# Mutating a minibinder against an ECF-type sigma factor

The target is an RNA polymerase ECF-type sigma factor from Flavobacteriaceae.

Target sequence: MNTFSEKSLWELFTEGDQNAFSSLFKTYYPQLYSYGIKISSDQFITEDCLQNFFIYLHKNRGKIRKVDHVKSYLFTSFRRAILKSLKKERQFSSYDTSFELGQSFGFSPEELKIEQESSHIKTTTLAILLNSLSTRQREVIYLKYYSGLSTKDTMEVMDISYQSVLNTLQKAFTKLRNEIEDREISAVFEKT

Starting binder: MTLLEKVLEYIKDYSPDAYIVVLLGVALGLNPDTIVDMYKEFKEQKKELEKKYGPDYSKRNNQ

Here is the predicted structure of the unmutated complex.
């Protein structure tokens, strides 16, 4: 039996254990892919950047020995990498990035799950409400609730203050609540 | 009962704030325990903001 003092998955990875790298990849690739799609809206850019990101991690594992919060580190590092990649791509095309245009972190009705009669109108309405939020508000919601990051991790990933995360989130919920209290919109969600 | 109704009944908070937090958690596909934790964190963070900036400051920004 392994004792509790045995090395973490991250420690094994930094020491070159190939099973640890495979486990990190399997655990975090889907989460980072989904996040990358929210940032870029581009499957090919996301896949390319994410593949290069994991290659980078593997090659540099000896330089990254201790990390307090693995998930936060991976999200922070990937966010920086994909934003850099998007900026470079837009310099070679006439595109502006989704992130720079404030269109990142859009929600679609298809990704929302409400199990009730009339669920499509409820998911469509909620998607509209979520997309009325600022990009910053949508990213905080995504990181905290879809990705499961703590407030502290979210502040590090987005490079904003702890208080800014709290303020952003509370303003987002206040807006959503006020919109749902509107008589027309509340009727969509009433008598659940 | 829907998942939304089950969570609201469990936390025994039917305020609009609780409703929107739980609705979002359900819509994002979170399990009930995670949604309850999300609700508890929301309440604690709201208290922190009210302590720092006074009650209802977020509502005033919408109007």
């Amino acid at each position: 039996m392994n004792t509790f003092s045995e090395k973490s998955l991250w420690e094994l990875f930094t020491e070159g254990d190939q099973n640890a790298f495979s486990s990190l990849f399997k655990t975090y690739y889907p989460q980072l892919y989904s996040y990358g799609i929210k940032i870029s809206s581009d499957q090919f850019i996301t896949e390319d950047c994410l593949q290069n990101f994991f290659i980078y991690l593997h090659k540099n594992r000896g330089k990254i020995r201790k990390v307090d919060h693995v998930k936060s580190y991976l999200f922070t590092s990937f966010r920086r990498a994909i934003l850099k990649s998007l900026k470079k791509e837009r310099q070679f095309s006439s595109y502006d990035t989704s992130f720079e245009l404030g269109q990142s972190f859009g929600f679609s009705p298809e990704e929302l799950k409400i199990e009730q009669e009339s669920s499509h109108i409820k998911t469509t309405t909620l998607a509209i409400l979520l997309n009325s939020l600022s990009t910053r508000q949508r990213e905080v919601i995504y990181l905290k609730y879809y990705s499961g990051l703590s407030t502290k991790d979210t502040m590090e990933v987005m490079d904003i203050s702890y208080q800014s995360v709290l303020n952003t989130l509370q303003k987002a919920f206040t807006k959503l609540r006020n919109e749902i209290e509107d008589r027309e919109i509340s009727a969509v969600f009433e008598k659940t | 009962m829907t998942l939304l109704e089950k969570v609201l009944e469990y936390i025994k908070d039917y305020s609009p704030d609780a409703y929107i937090v739980v609705l979002l958690g359900v819509a994002l596909g979170l399990n009930p325990d995670t949604i309850v934790d999300m609700y508890k964190e929301f309440k604690e963070q709201k208290k922190e903001l009210e302590k720092k900036y006074g009650p209802d400051y977020s509502k005033r920004n919408n109007q």

All structures and binding effects described here come from computational prediction, not from laboratory measurement.

## 1. Y19S+V26W+L49Q+Y53S

Checked in silico, Y19S+V26W+L49Q+Y53S looks like a large downgrade from the starting design, which stays the baseline. Originally, binder Tyr19 rests against target Ile180 and Phe189, Leu49 against target Leu166 and Gln170, and Tyr53 against target Gln163, while Val26 only grazes target Lys113. Making these packing side chains polar plausibly costs buried surface. However, the mutant cannot be placed reliably, so its contacts are unknown and no single mutation can be blamed.

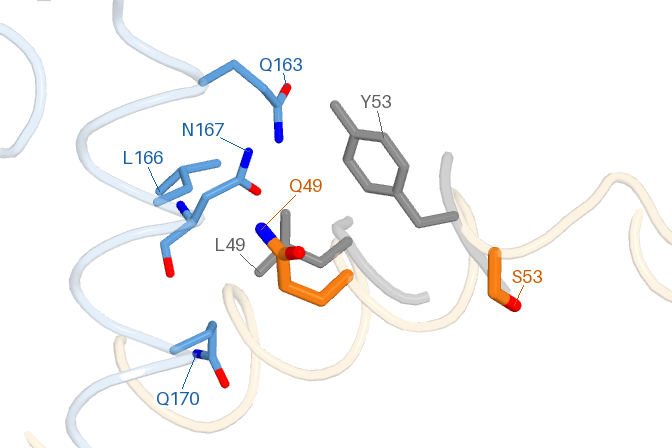
L49Q and Y53S laid onto the baseline pose near target Gln163, Leu166 and Gln170, with old side chains gray, new ones orange and target residues blue. These views use one predicted model apiece and draw its polar contacts as dashes; the discussion ignores those that don't recur across predictions.

## 2. D17E+I20A+E48M+N61L

Predicted binding after D17E+I20A+E48M+N61L is far worse than the baseline's. On binder helix 2, Glu17 still touches target Arg177 but lacks the salt bridge that Asp17 makes. Ala20 keeps target Leu176 and Ile180 but, unlike isoleucine, falls short of Phe173. Binder positions 48 and 61 hardly touch the target, so the helix 2 changes are the likelier culprits.

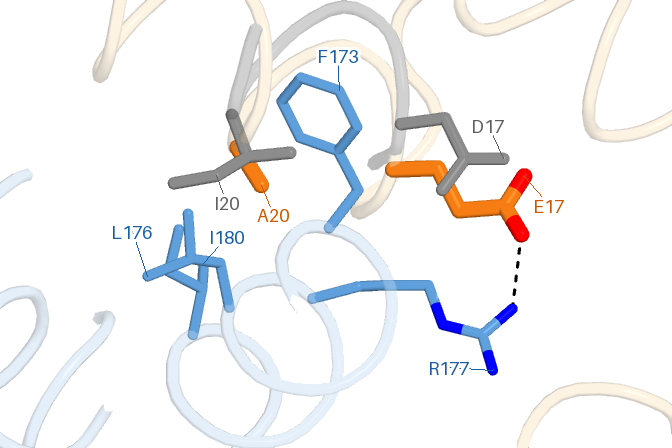
I20A and D17E beside target Phe173, Leu176, Arg177 and Ile180.

## 3. E5T+A27Y+E41D+F42T

The computed verdict on E5T+A27Y+E41D+F42T: strongly destabilizing for binding. Binder Tyr27 trades alanine's contact with target Leu112 for Ile114, Lys122, Leu126 and Phe189. On helix 3, Thr42 keeps target Phe173 and hydrogen-bonds to Tyr145, but gives up phenylalanine's contact with Gln170. Binder Asp41 preserves the salt bridge to target Lys144, and position 5 stays off the interface. Crowding at 27 or losing the ring at 42 could be responsible.

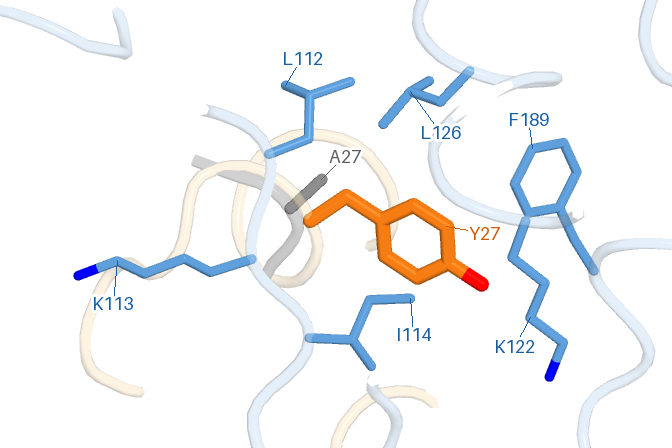
A27Y among target Leu112, Lys113, Ile114, Lys122, Leu126 and Phe189.

## 4. Y57Q

Looking at Y57Q, the predicted call is reduced binding. Neither side chain at this helix 3 position touches the target consistently, so the contacts do not explain the loss.

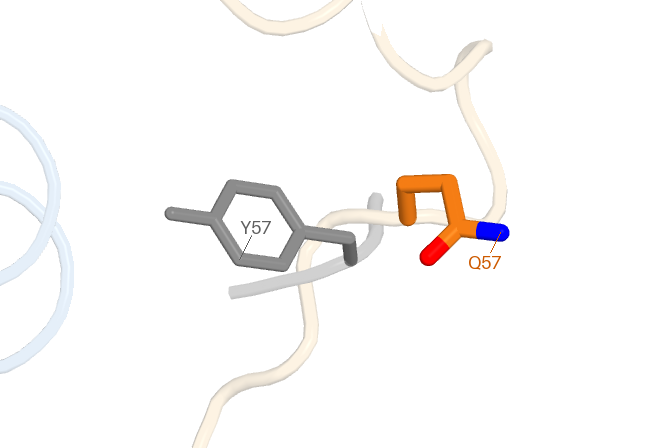
Y57Q with the old binder laid onto the new pose and no target residue close enough to draw.

## 5. L49F

For the L49F mutant, we'd expect weaker binding than the baseline's. Binder Leu49 touches both Leu166 and Gln170 on a target helix, whereas Phe49 keeps only Gln170. Nearby binder Phe42 also loses its contact with Gln170. The rigid phenyl ring apparently fits less well here, despite offering more hydrophobic surface.

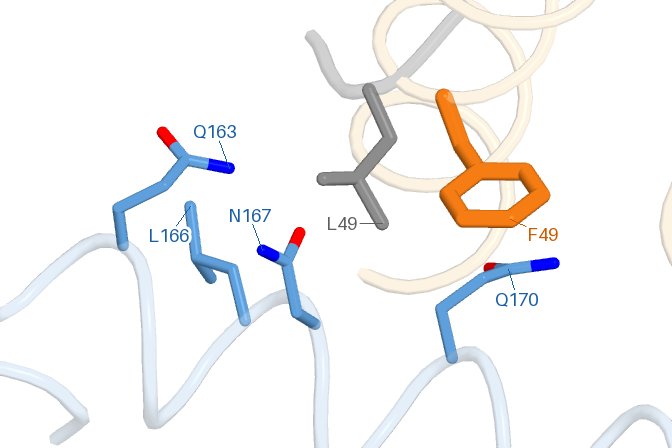
L49F beside target Gln163, Leu166, Asn167 and Gln170.

## 6. L28A+F42Y+Q45D+L49Y

In silico, L28A+F42Y+Q45D+L49Y looks like a large upgrade, and it becomes the baseline. Binder Tyr42 keeps target Phe173, adds Leu169 and hydrogen-bonds to Gln170. Asp45 retains glutamine's contacts with target Thr151 and Leu166, adding a salt bridge to Lys144 and a hydrogen bond to Tyr162. Binder Tyr49 spans target Leu166, Asn167 and Gln170, while Ala28 touches target Tyr146 where leucine met Tyr145.

Helix 3 now seems better matched to a surface that mixes hydrophobic, polar and charged groups, though the gain belongs to all four mutations together.

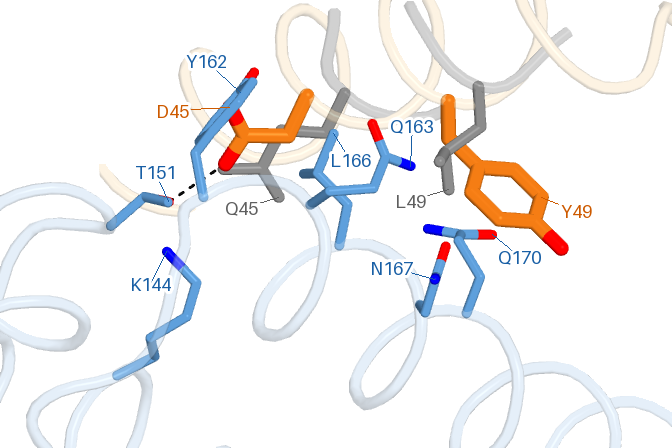
Q45D and L49Y with target Lys144, Thr151, Tyr162, Leu166, Asn167 and Gln170.

## 7. D45Y

Modelled binding after D45Y is worse than that of the new baseline. Binder Tyr45 lies against target Leu166 and Leu169 but forfeits the Lys144 salt bridge and the hydrogen bonds to Thr151 and Tyr162. Binder Tyr42 also loses target Leu169 and its hydrogen bond to Gln170. This suggests that a compact carboxylate suits the site better than a ring competing with its neighbor, and Asp45 stays.

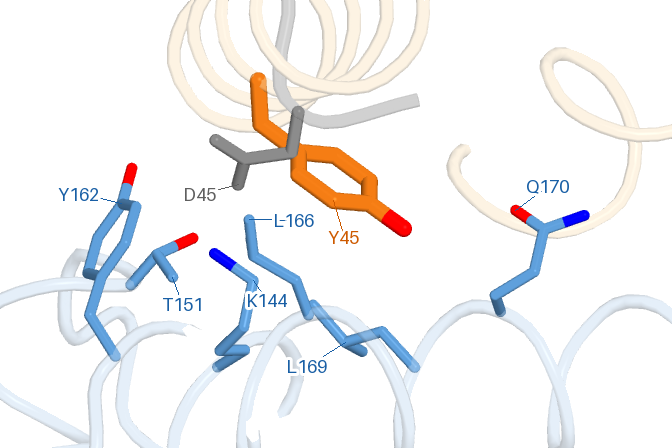
D45Y among target Lys144, Thr151, Tyr162, Leu166 and Leu169.

## 8. Y19K

For Y19K, the computed verdict is neutral, so Tyr19 stays. On binder helix 2, lysine loses target Ile180 but still touches Phe189, which binder Leu23 now reaches too. Lysine's long aliphatic stem may stand in for part of the ring.

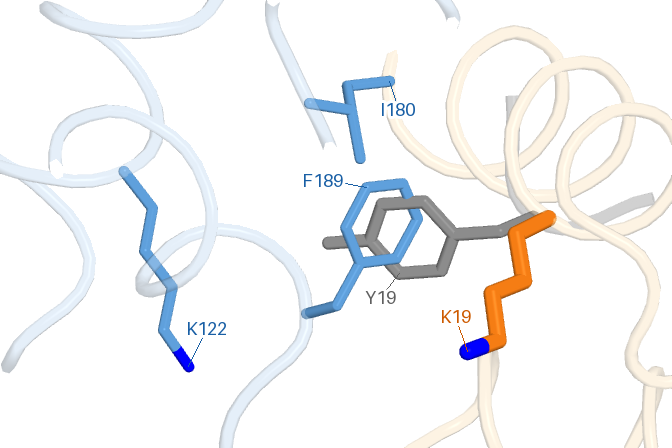
Y19K near target Lys122, Ile180 and Phe189.

## 9. A28W

The predicted call on A28W is essentially no change in binding, and Ala28 stays. Alanine touches only target Tyr146, while tryptophan also reaches Phe107, Leu112, Leu130, Ile141 and Tyr145. Meanwhile, binder Leu24 loses target Ile141. This hydrophobic pocket seems to have room for a large ring, but the new packing may partly replace what was already there.

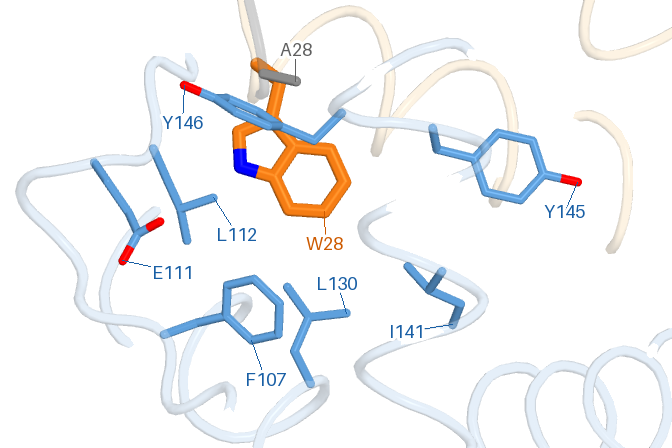
A28W among target Phe107, Leu112, Leu130, Ile141, Tyr145 and Tyr146.

## 10. E5Q+Y14P+E48A+Y49L

With E5Q+Y14P+E48A+Y49L, we'd expect binding to be weaker than the baseline's. Binder Pro14 loses tyrosine's contact with target Phe189, Ala48 only brushes target Tyr162 where glutamate packed against it, and Leu49 misses target Asn167. Binder Tyr42 again loses target Leu169 and its Gln170 hydrogen bond. A new hydrogen bond from Gln5 to the backbone of target Thr192 apparently cannot compensate, although the individual costs cannot be separated.

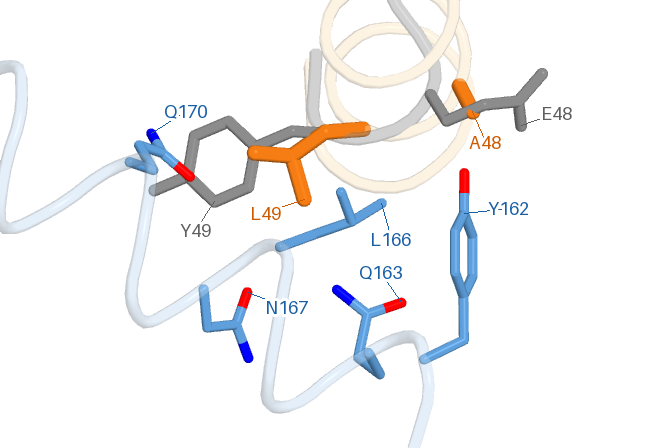
Y49L and E48A beside target Tyr162, Leu166, Asn167 and Gln170.

## 11. L30Q

Checked computationally, L30Q looks like an upgrade, and it joins the baseline. In the binder loop between helices 2 and 3, Leu30 only skims target Tyr145, Tyr146 and Gly148. Gln30 hydrogen-bonds to the backbone of Tyr145 and Tyr146. The likely benefit is that an amide can satisfy backbone polar groups that leucine cannot. Packing also shifts elsewhere, with binder Leu24 regaining target Phe173 and releasing Leu130.

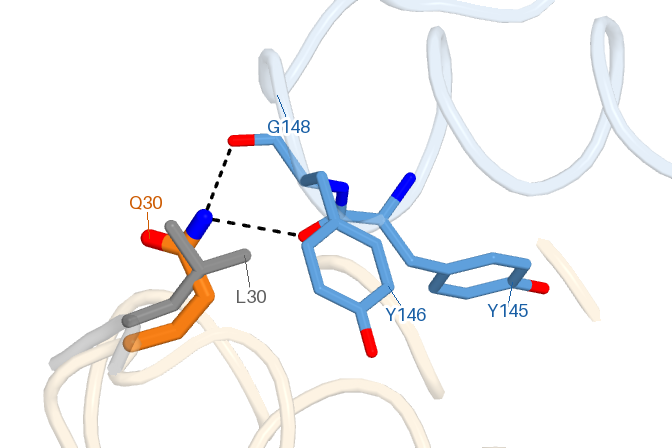
L30Q beside target Tyr145, Tyr146 and Gly148.

## 12. A27G

After A27G, predicted binding is worse than the updated baseline's. The backbone hydrogen bond to target Lys113 survives, but packing against target Leu112 disappears with the methyl group. Glycine's flexibility may also loosen this end of binder helix 2. Ala27 stays.

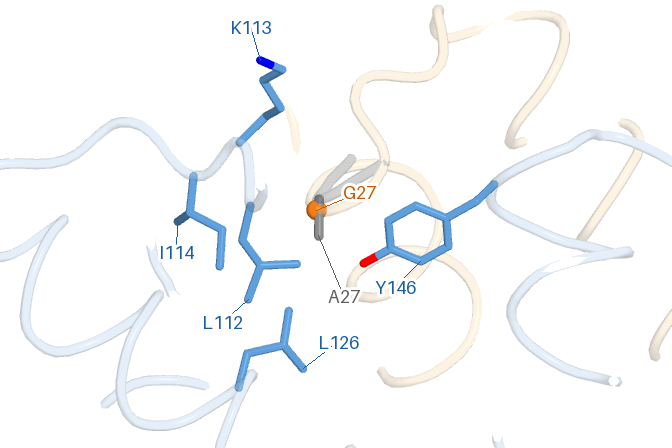
A27G near target Leu112, Lys113 and Ile114.

## 13. A28F

The modelled verdict on A28F: neutral for binding, leaving the baseline unchanged. Binder Phe28 extends beyond target Tyr146 to Phe107, Leu112, Ile141 and Tyr145. As with tryptophan, filling this pocket adds contacts without a net predicted benefit.

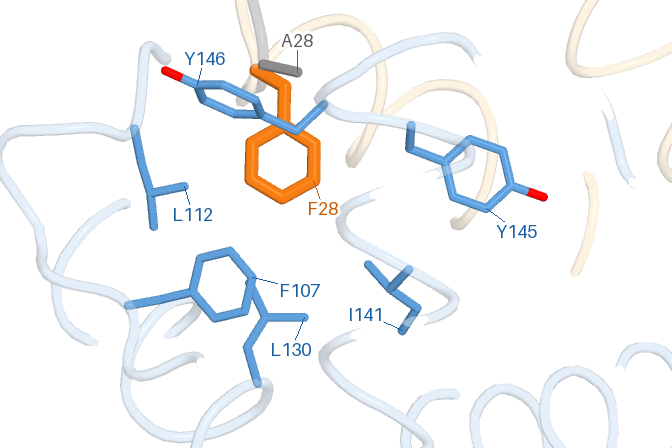
A28F among target Phe107, Leu112, Ile141, Tyr145 and Tyr146.

## 14. Y19L+I20V+V21Y+A28D

Looking at Y19L+I20V+V21Y+A28D, the predicted call is sharply reduced binding. In the baseline, binder Tyr19 covers target Val188 and Phe189, Ile20 and Val21 both meet target Phe173, and Ala28 touches target Tyr146. No trustworthy bound arrangement emerges for the mutant, so explanations are tentative. Reshaping the patch around Phe173 could spoil the fit, as could putting a charge in the hydrophobic pocket facing position 28.

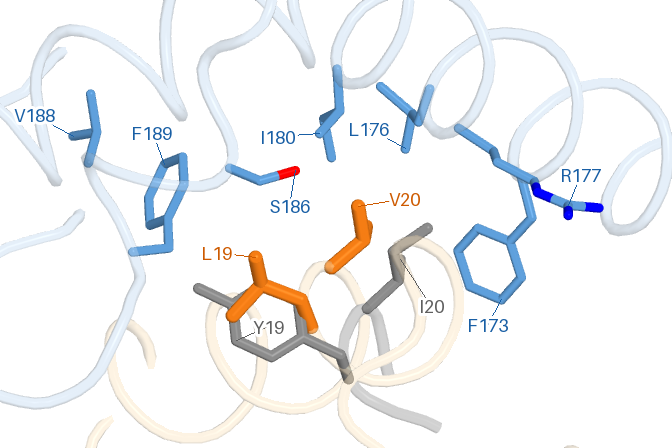
I20V and Y19L with target Phe173, Leu176, Ile180, Val188 and Phe189.

## 15. Y19K

For Y19K, now alongside Gln30, we'd expect binding on par with the baseline's. Binder Lys19 gives up target Val188 but keeps Phe189, and binder Leu23 again picks up Phe189. The ring seems dispensable in both backgrounds, but with nothing gained, Tyr19 stays.

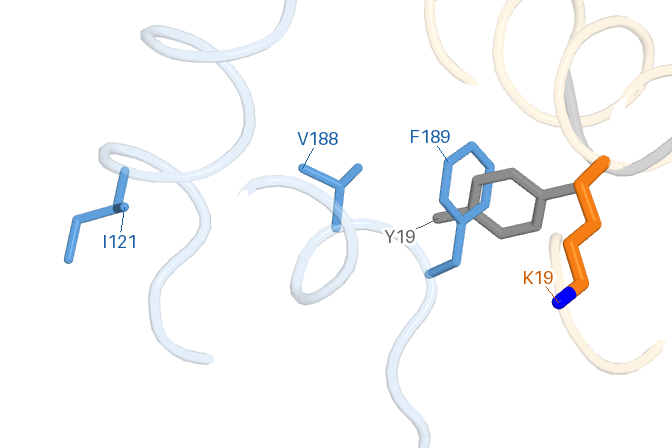
Y19K near target Ile121, Val188 and Phe189.

## What this target wants from a binder

The best design is mutant 11, which carries L28A+L30Q+F42Y+Q45D+L49Y and is predicted to bind far better than the start, with a confidently modelled interface.

Final binder: MTLLEKVLEYIKDYSPDAYIVVLLGVAAGQNPDTIVDMYKEYKEDKKEYEKKYGPDYSKRNNQ

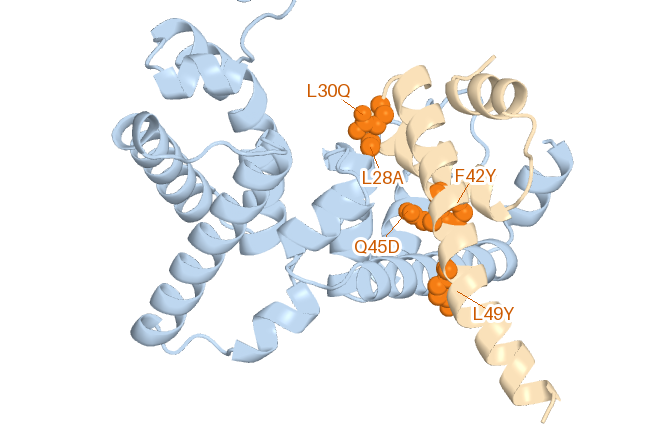
The final complex, with the target pale blue, the binder pale orange and the side chains that differ from the start as orange spheres.

On binder helix 2, the predictions favor a hydrophobic face, with Ile20, Val21 and Leu24 around target Phe173, flanked by Asp17 pairing with target Arg177. They favor alanine at 27 against target Leu112, and glutamine at 30 to hydrogen-bond with the target backbone.

On helix 3, they favor acidic Glu41 and Asp45 near target Lys144, with Tyr42 and Tyr49 along the target helix running through Leu166 and Gln170. Ala27, Gln30 and Asp45 have support from single mutations, while the rest is inferred from contacts and combined changes.

Binder position 19 tolerates lysine and position 28 tolerates large aromatics, with no predicted gain. The predictions argue against Gly27, Tyr45 and, in the starting background, Phe49 and Gln57. Combinations that disturb binder Ile20 also fare badly, so the safer course is to preserve the packing around target Phe173 and match the polar groups around it.